# Nanobody variants against a bacterial probable Fe(2+)-trafficking protein

The target was a probable Fe(2+)-trafficking protein from bacteria.

Target sequence: MARMVFCQVLKREAPALEEAPYPGELGQRIIDNVSAEGWKQWLERLTTIINENRLSTADPGSLELIEKHMIGFLFDEGDYGGLPSGFVPQGQKK

Starting nanobody, numbered sequentially along the chain: QVQLVESGGGLVQAGGSLRLSCAASGSIDGILAEGWYRQAPGKQRELVAAILFRSYIEYADSVKGRFTLSRDNAKNTVYLQMNSLKPEDTAVYYCNVLGDDDYWGQGTQVTVSS

Structure prediction before any mutation:
Amino acid sequence: MARMVFCQVLKREAPALEEAPYPGELGQRIIDNVSAEGWKQWLERLTTIINENRLSTADPGSLELIEKHMIGFLFDEGDYGGLPSGFVPQGQKK
Amino acid sequence: QVQLVESGGGLVQAGGSLRLSCAASGSIDGILAEGWYRQAPGKQRELVAAILFRSYIEYADSVKGRFTLSRDNAKNTVYLQMNSLKPEDTAVYYCNVLGDDDYWGQGTQVTVSS
Repeated sequence: MARMVFCQVLKREAPALEEAPYPGELGQRIIDNVSAEGWKQWLERLTTIINENRLSTADPGSLELIEKHMIGFLFDEGDYGGLPSGFVPQGQKK
Repeated sequence: QVQLVESGGGLVQAGGSLRLSCAASGSIDGILAEGWYRQAPGKQRELVAAILFRSYIEYADSVKGRFTLSRDNAKNTVYLQMNSLKPEDTAVYYCNVLGDDDYWGQGTQVTVSS
């Protein structure tokens, strides 16, 4: 039986993630409030963000930007909150 | 205390292959990124390959098509398959896991002879 959460991305109950996908308090918040399907949608958005901004996992600035986008997408908070679900900003740093 | 253990390095002729392994001695919760860096003498440490969120894989341009990064979730082990090795791949290769802390292995030497 998969554990269920009320998914903040999907706005309904859905199967939870099996383990925290991010360290620390934010990781715990994600596993408690984001479903596996919701997380998959974030990963699709992440690919677009990386390509459009030419980000690298070796760059701390890139990881900080990814975190901000993640919070905005998953929880509608911070610098990138308030965007419609599934929206990908055009022209954000090219 | 979690430790990363690298294995699989060594001496190989150009055109050859090696497979590096990195296993954690314990659990690391909330892994953001994991992969391999390398440092050649007189050079800065550089990214070789990394997996972000256990999904997105990035490769350095110099290794694309030759190296393959993979993960065995059951064994909590990351592998770097290195094919078509060149002398410029000679370096100490470091395993890195970015999670609740920033974990690094002690490094494994890869030497590619011409």

All structures and binding effects described here were computed, and only experiments could confirm them.

## 1. Position 53

Replacing F with I at position 53, in CDR2, made the design rank worse. F53 had packed against target Y22 and the helical residues W39, L43, L46, I66 and M70. The shorter isoleucine lost I66 and M70, although binder L32 gained target P23. An aromatic ring probably filled this hydrophobic site better.

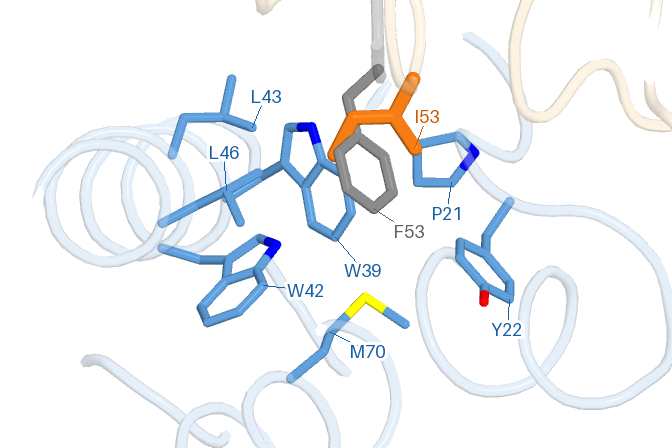
F to I at position 53 near target Y22, W39, L43, L46 and M70, with the old side chain gray, the new one orange and target residues blue. Throughout, dashed lines are the polar contacts of just the one model drawn; only those that persist from model to model count as bonds in the text.

## 2. Positions 31 and 52

With I to M at position 31 and L to A at position 52, the variant ranked far worse and had no reliable binding pose. I31, in CDR1, had only grazed target A20 and P21, whereas L52, in CDR2, had packed against target L46 and T57. Shortening L52 plausibly left a gap, but its effect was not isolated.

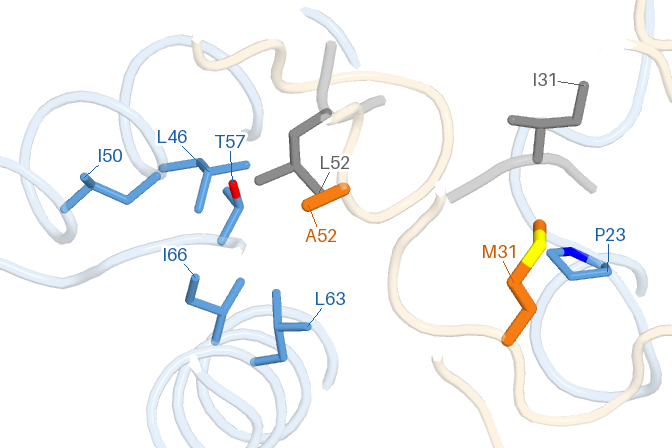
L to A at position 52 and I to M at position 31, with target P23, L46, I50 and T57.

## 3. Positions 31 and 53

Combining I to Y at position 31 with F to S at position 53 ranked far worse. No dependable complex was predicted. A small, polar serine would leave the hydrophobic site around target W39 largely empty, though the bulky tyrosine may also have interfered.

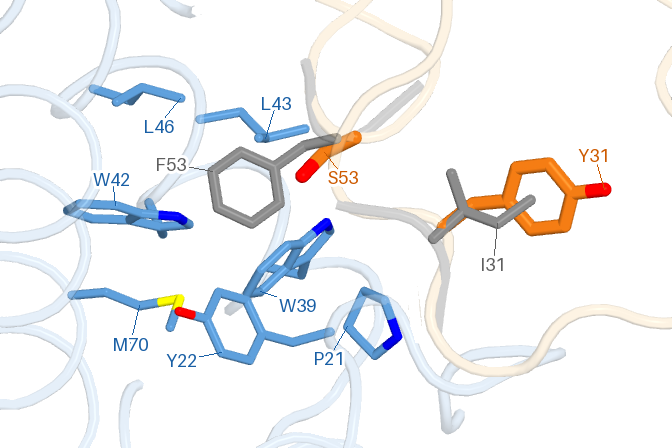
F to S at position 53 and I to Y at position 31, overlaid on the earlier pose, with target P21, Y22 and W39.

## 4. Positions 55 and 56

A variant carrying S to P at position 55 and Y to L at position 56 ranked far worse, with its placement uncertain. These CDR2 residues had rested on target L43 and I50, respectively. Leucine kept a hydrophobic side chain, but proline restricts the backbone and may have distorted the loop.

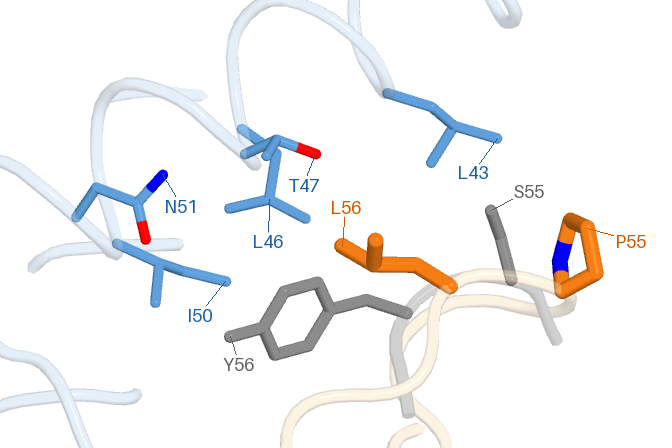
Y to L at position 56 and S to P at position 55, with target L43, L46 and I50.

## 5. Positions 30 and 55

G to R at position 30, together with S to M at position 55, ranked far worse and gave no trustworthy pose. G30, in CDR1, had skimmed the target loop from A20 to P23, and S55 had lain against target L43. Either longer side chain could have crowded the interface.

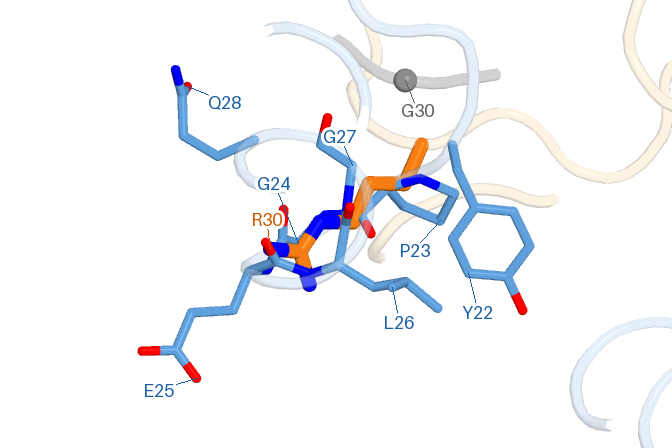
G to R at position 30, overlaid on the earlier pose, with target Y22, P23, G24 and E25.

## 6. Positions 52 and 99

The pairing of L to F at position 52 and G to A at position 99 ranked far worse, and the binder could not be placed reliably. G99, in CDR3, had made only glancing contact with target P23. Given variant 2, the space beside target L46 and T57 may have suited leucine's size, although both tests included a second replacement.

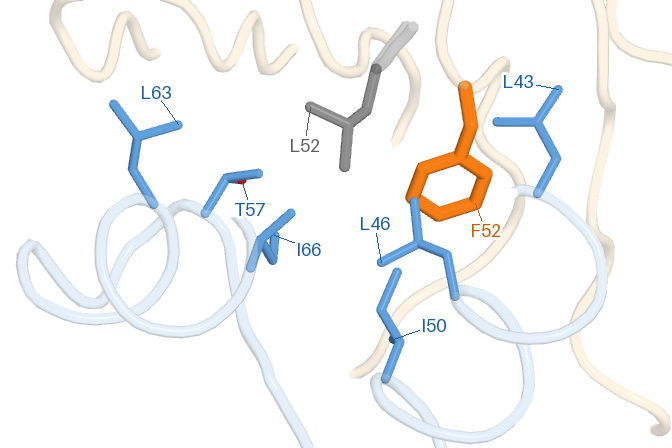
L to F at position 52, with target L46, I50, T57 and L63.

## 7. Positions 32 and 53

L to I at position 32 and F to Y at position 53 left the ranking about the same. In CDR1, I32 kept leucine's contact with target Y22 and added P23. Y53 preserved all of phenylalanine's contacts, consistent with a preference for an aromatic ring. The starting sequence remained the working design.

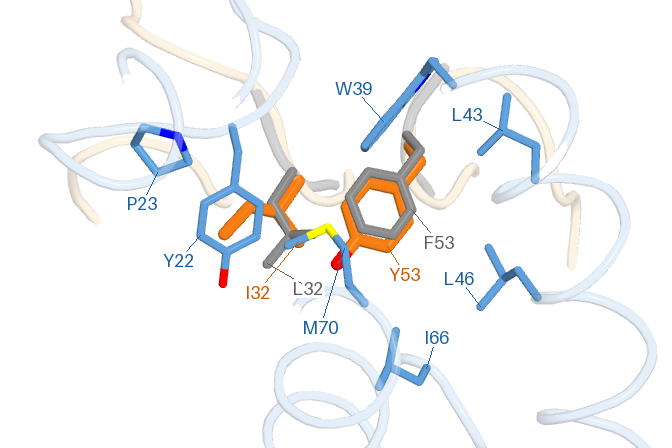
F to Y at position 53 and L to I at position 32, with target Y22, P23, W39 and M70.

## 8. Positions 58 and 99

With E to P at position 58 and G to A at position 99, the design ranked far worse and lacked a credible pose. Binder E58, in CDR2, had hydrogen-bonded to target S56 and T57, including the T57 backbone. Proline's side chain cannot form these bonds, a likely contributor to the decline.

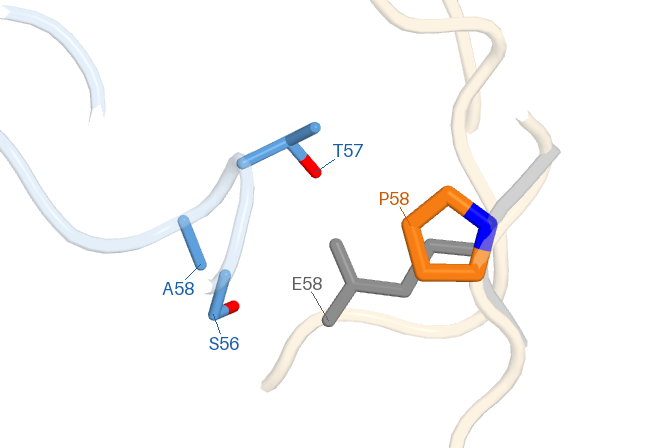
E to P at position 58, overlaid on the earlier pose, with target S56, T57 and A58.

## 9. Positions 33 and 54

A to V at position 33, combined with R to K at position 54, ranked better. A33, in CDR1, had made no steady contact, whereas the larger valine reached target L63. In CDR2, K54 retained arginine's salt bridge to target E19. The added hydrophobic packing may have helped, but the replacements were not tested separately. Both entered the working design.

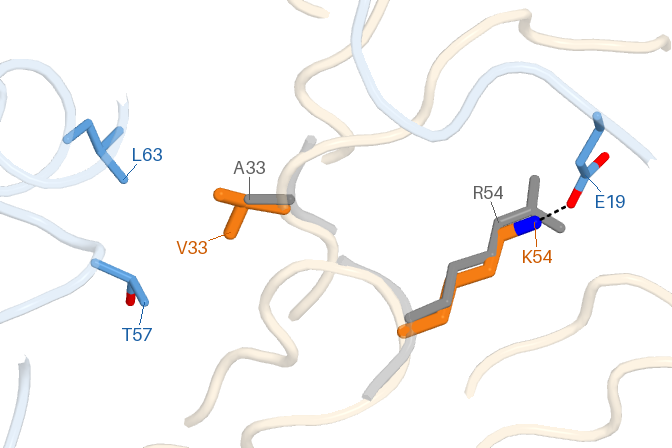
R to K at position 54 and A to V at position 33, with target E19, T57 and L63.

## 10. Positions 54 and 99

The reversion of K to R at position 54, alongside G to D at position 99, ranked worse. The salt bridge to target E19 persisted, and D99 packed against target P23 more closely than glycine had. These contacts did not explain the decline.

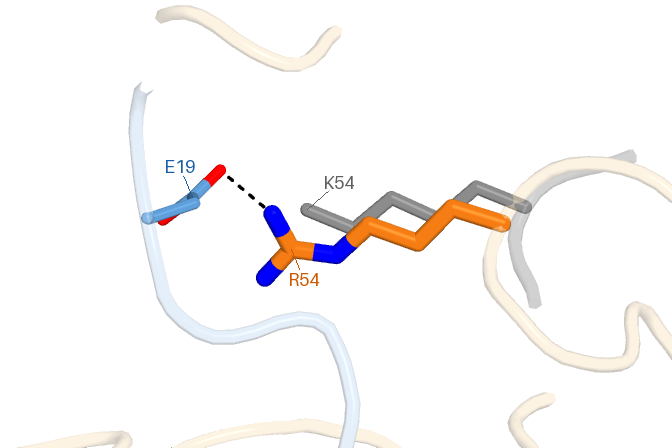
K to R at position 54, with target E19.

## 11. Positions 55 and 56

Introducing S to N at position 55 and Y to H at position 56 made the design rank far worse, with no convincing pose. In the working design, S55 lightly touched target L43 and Y56 packed against target I50. The polar replacements may have been poorly matched to this hydrophobic helix surface.

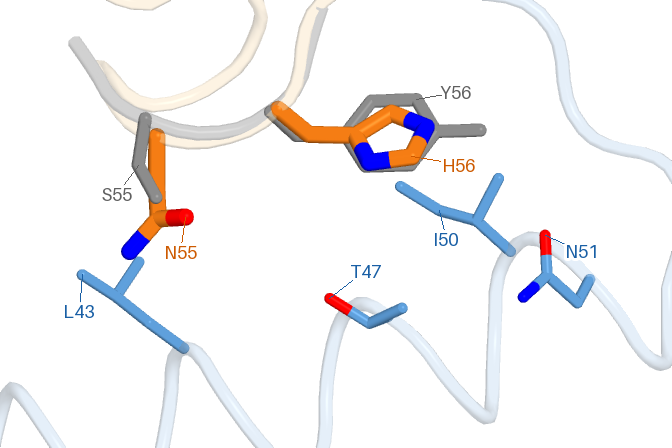
Y to H at position 56 and S to N at position 55, overlaid on the earlier pose, with target L43, T47 and I50.

## 12. Positions 31 and 50

I to G at position 31 and A to Y at position 50 together ranked far worse. Glycine lost a light contact with target P21. In CDR2, Y50 packed against and hydrogen-bonded to target T57, which alanine had only brushed. However, binder K54 lost its salt bridge to target E19, and binder E58 lost its contacts with target S56. The new bonds apparently did not offset these losses.

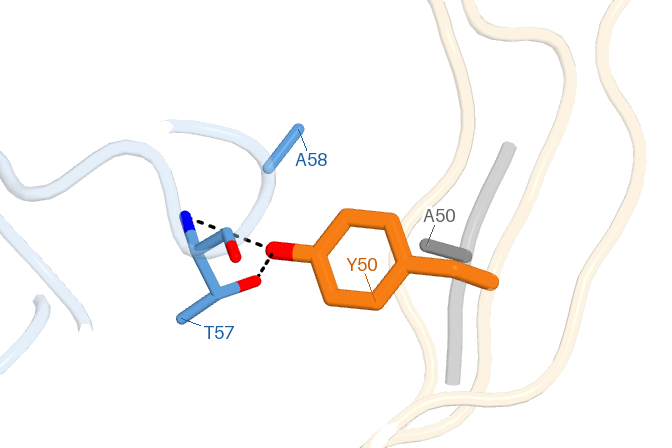
A to Y at position 50, with target T57 and A58.

## 13. Positions 30 and 55

The variant with G to P at position 30 and S to R at position 55 ranked far worse. The binder adopted a different pose, with P30 near target L63 instead of the A20 to P23 loop. R55 formed a salt bridge with target E19, away from serine's place beside target L43. That bridge thus belonged to a rearranged interface and was not a simple addition.

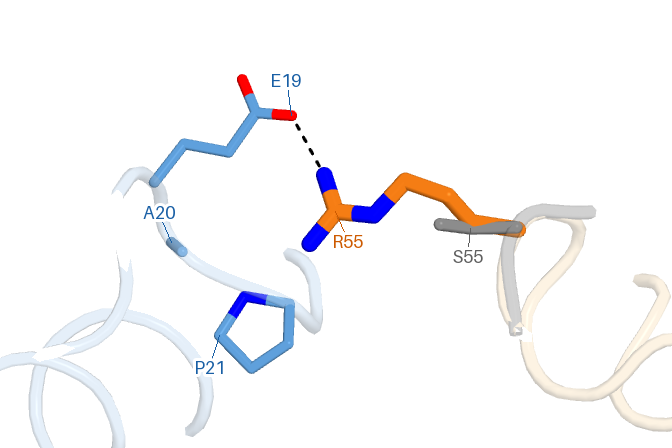
S to R at position 55, with the old binder overlaid on the new pose, beside target E19, A20 and P21.

## 14. Position 58

On its own, E to L at position 58 ranked far worse and left the pose unresolved. Leucine is broadly similar to glutamate in size but cannot accept the hydrogen bonds from target S56 and T57. Together with variant 8, this suggested that these polar contacts anchored the binder.

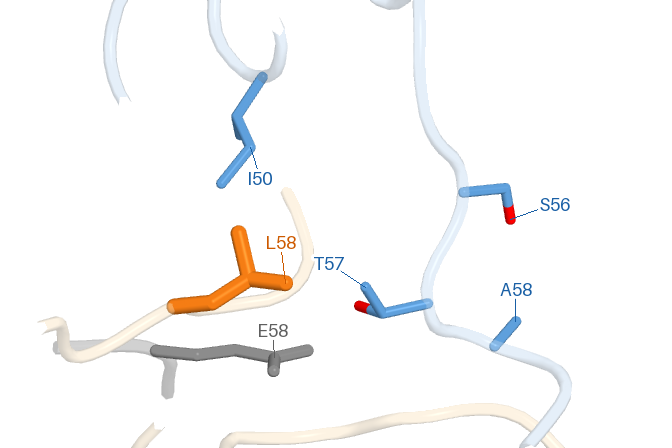
E to L at position 58, with target I50, S56, T57 and A58.

## 15. Position 56

The single replacement of Y to I at position 56 ranked better. Isoleucine kept tyrosine's contact with target I50 and added L46, while binder V33 shifted from target L63 to T57. A compact, branched side chain probably fitted the helix more closely, which suggested that proline had been the larger problem in variant 4. I56 joined the working design.

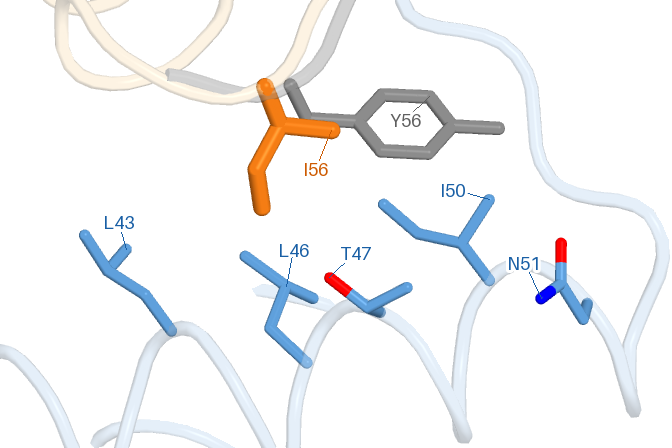
Y to I at position 56, with target L43, L46, T47 and I50.

## 16. Positions 29 and 32

With D to F at position 29 and L to I at position 32, the variant ranked better. In CDR1, D29 had grazed target P23, and F29 made no steady contact. I32 packed against both target Y22 and P23, while binder F53 lost target M70. Because I32 had made the same contacts in variant 7 without a net gain, the source of the improvement was unclear. Both replacements were carried forward.

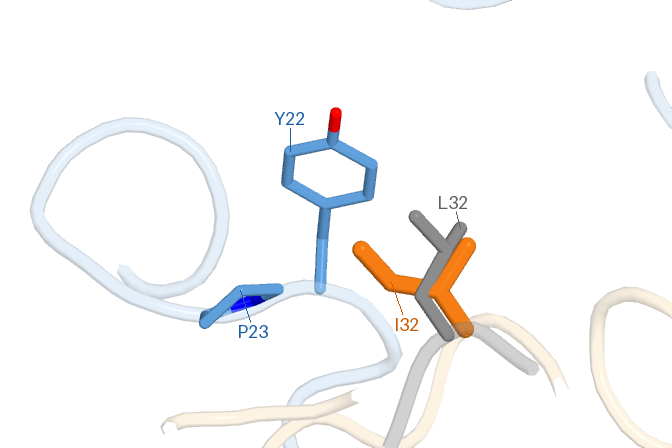
L to I at position 32, with target Y22 and P23.

## 17. Positions 55 and 99

S to A at position 55 and G to R at position 99 ranked level with the working design and were not kept. Like their predecessors, A55 and R99 only brushed target L43 and P23, respectively. Elsewhere, binder F29 reached target E19, binder L98 reached target L63, and binder G30 formed a backbone hydrogen bond with target A20, without net benefit. Alanine's small size may explain why it was tolerated.

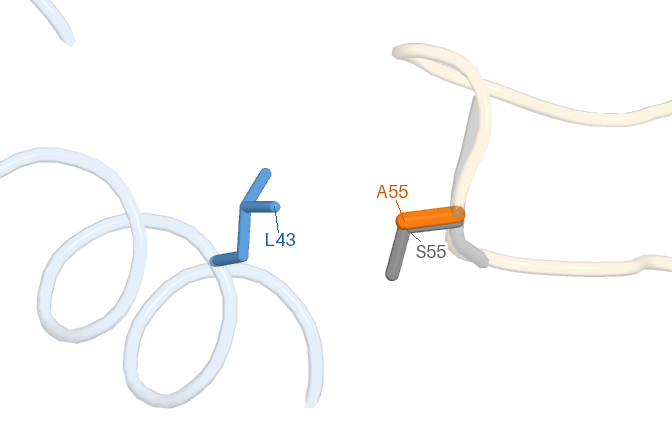
S to A at position 55, with target L43.

## Final design and target preferences

The best design was variant 16, which ranked far better than the start and had a confidently predicted interface. It carried F29, I32, V33, K54 and I56.

Final sequence: QVQLVESGGGLVQAGGSLRLSCAASGSIFGIIVEGWYRQAPGKQRELVAAILFKSIIEYADSVKGRFTLSRDNAKNTVYLQMNSLKPEDTAVYYCNVLGDDDYWGQGTQVTVSS

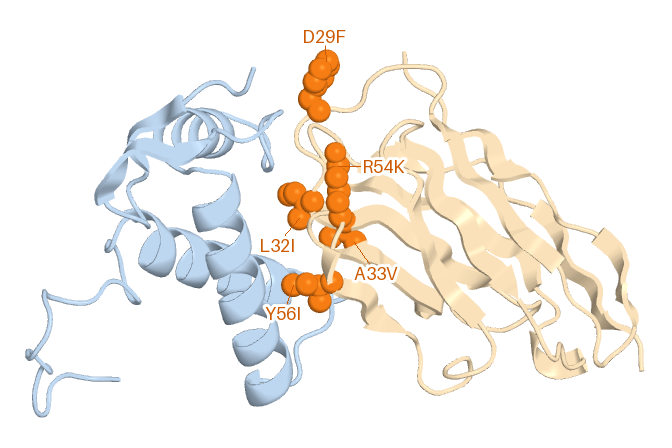
The final complex, with the target pale blue, the binder pale orange and side chains that differ from the start as orange spheres.

The predictions favored a hydrophobic CDR2 against the target's helices: an aromatic residue at position 53 in the site around W39, leucine at 52 against L46 and T57, and isoleucine at 56 against L46 and I50. Polar contacts flanked this core, with binder E58 hydrogen-bonding to target S56 and T57, and a positive residue at 54 pairing with target E19. In CDR1, branched hydrophobic residues at 32 and 33 met target Y22, P23 and T57. Framework Y37 and L47 packed against target A58 but were never varied.

The clearest changes to avoid were removing the ring at 53 and the hydrogen-bonding side chain at 58. Paired replacements also argued, less firmly, against changing G30 or I31, enlarging A50, resizing L52, or placing proline or a larger residue at 55.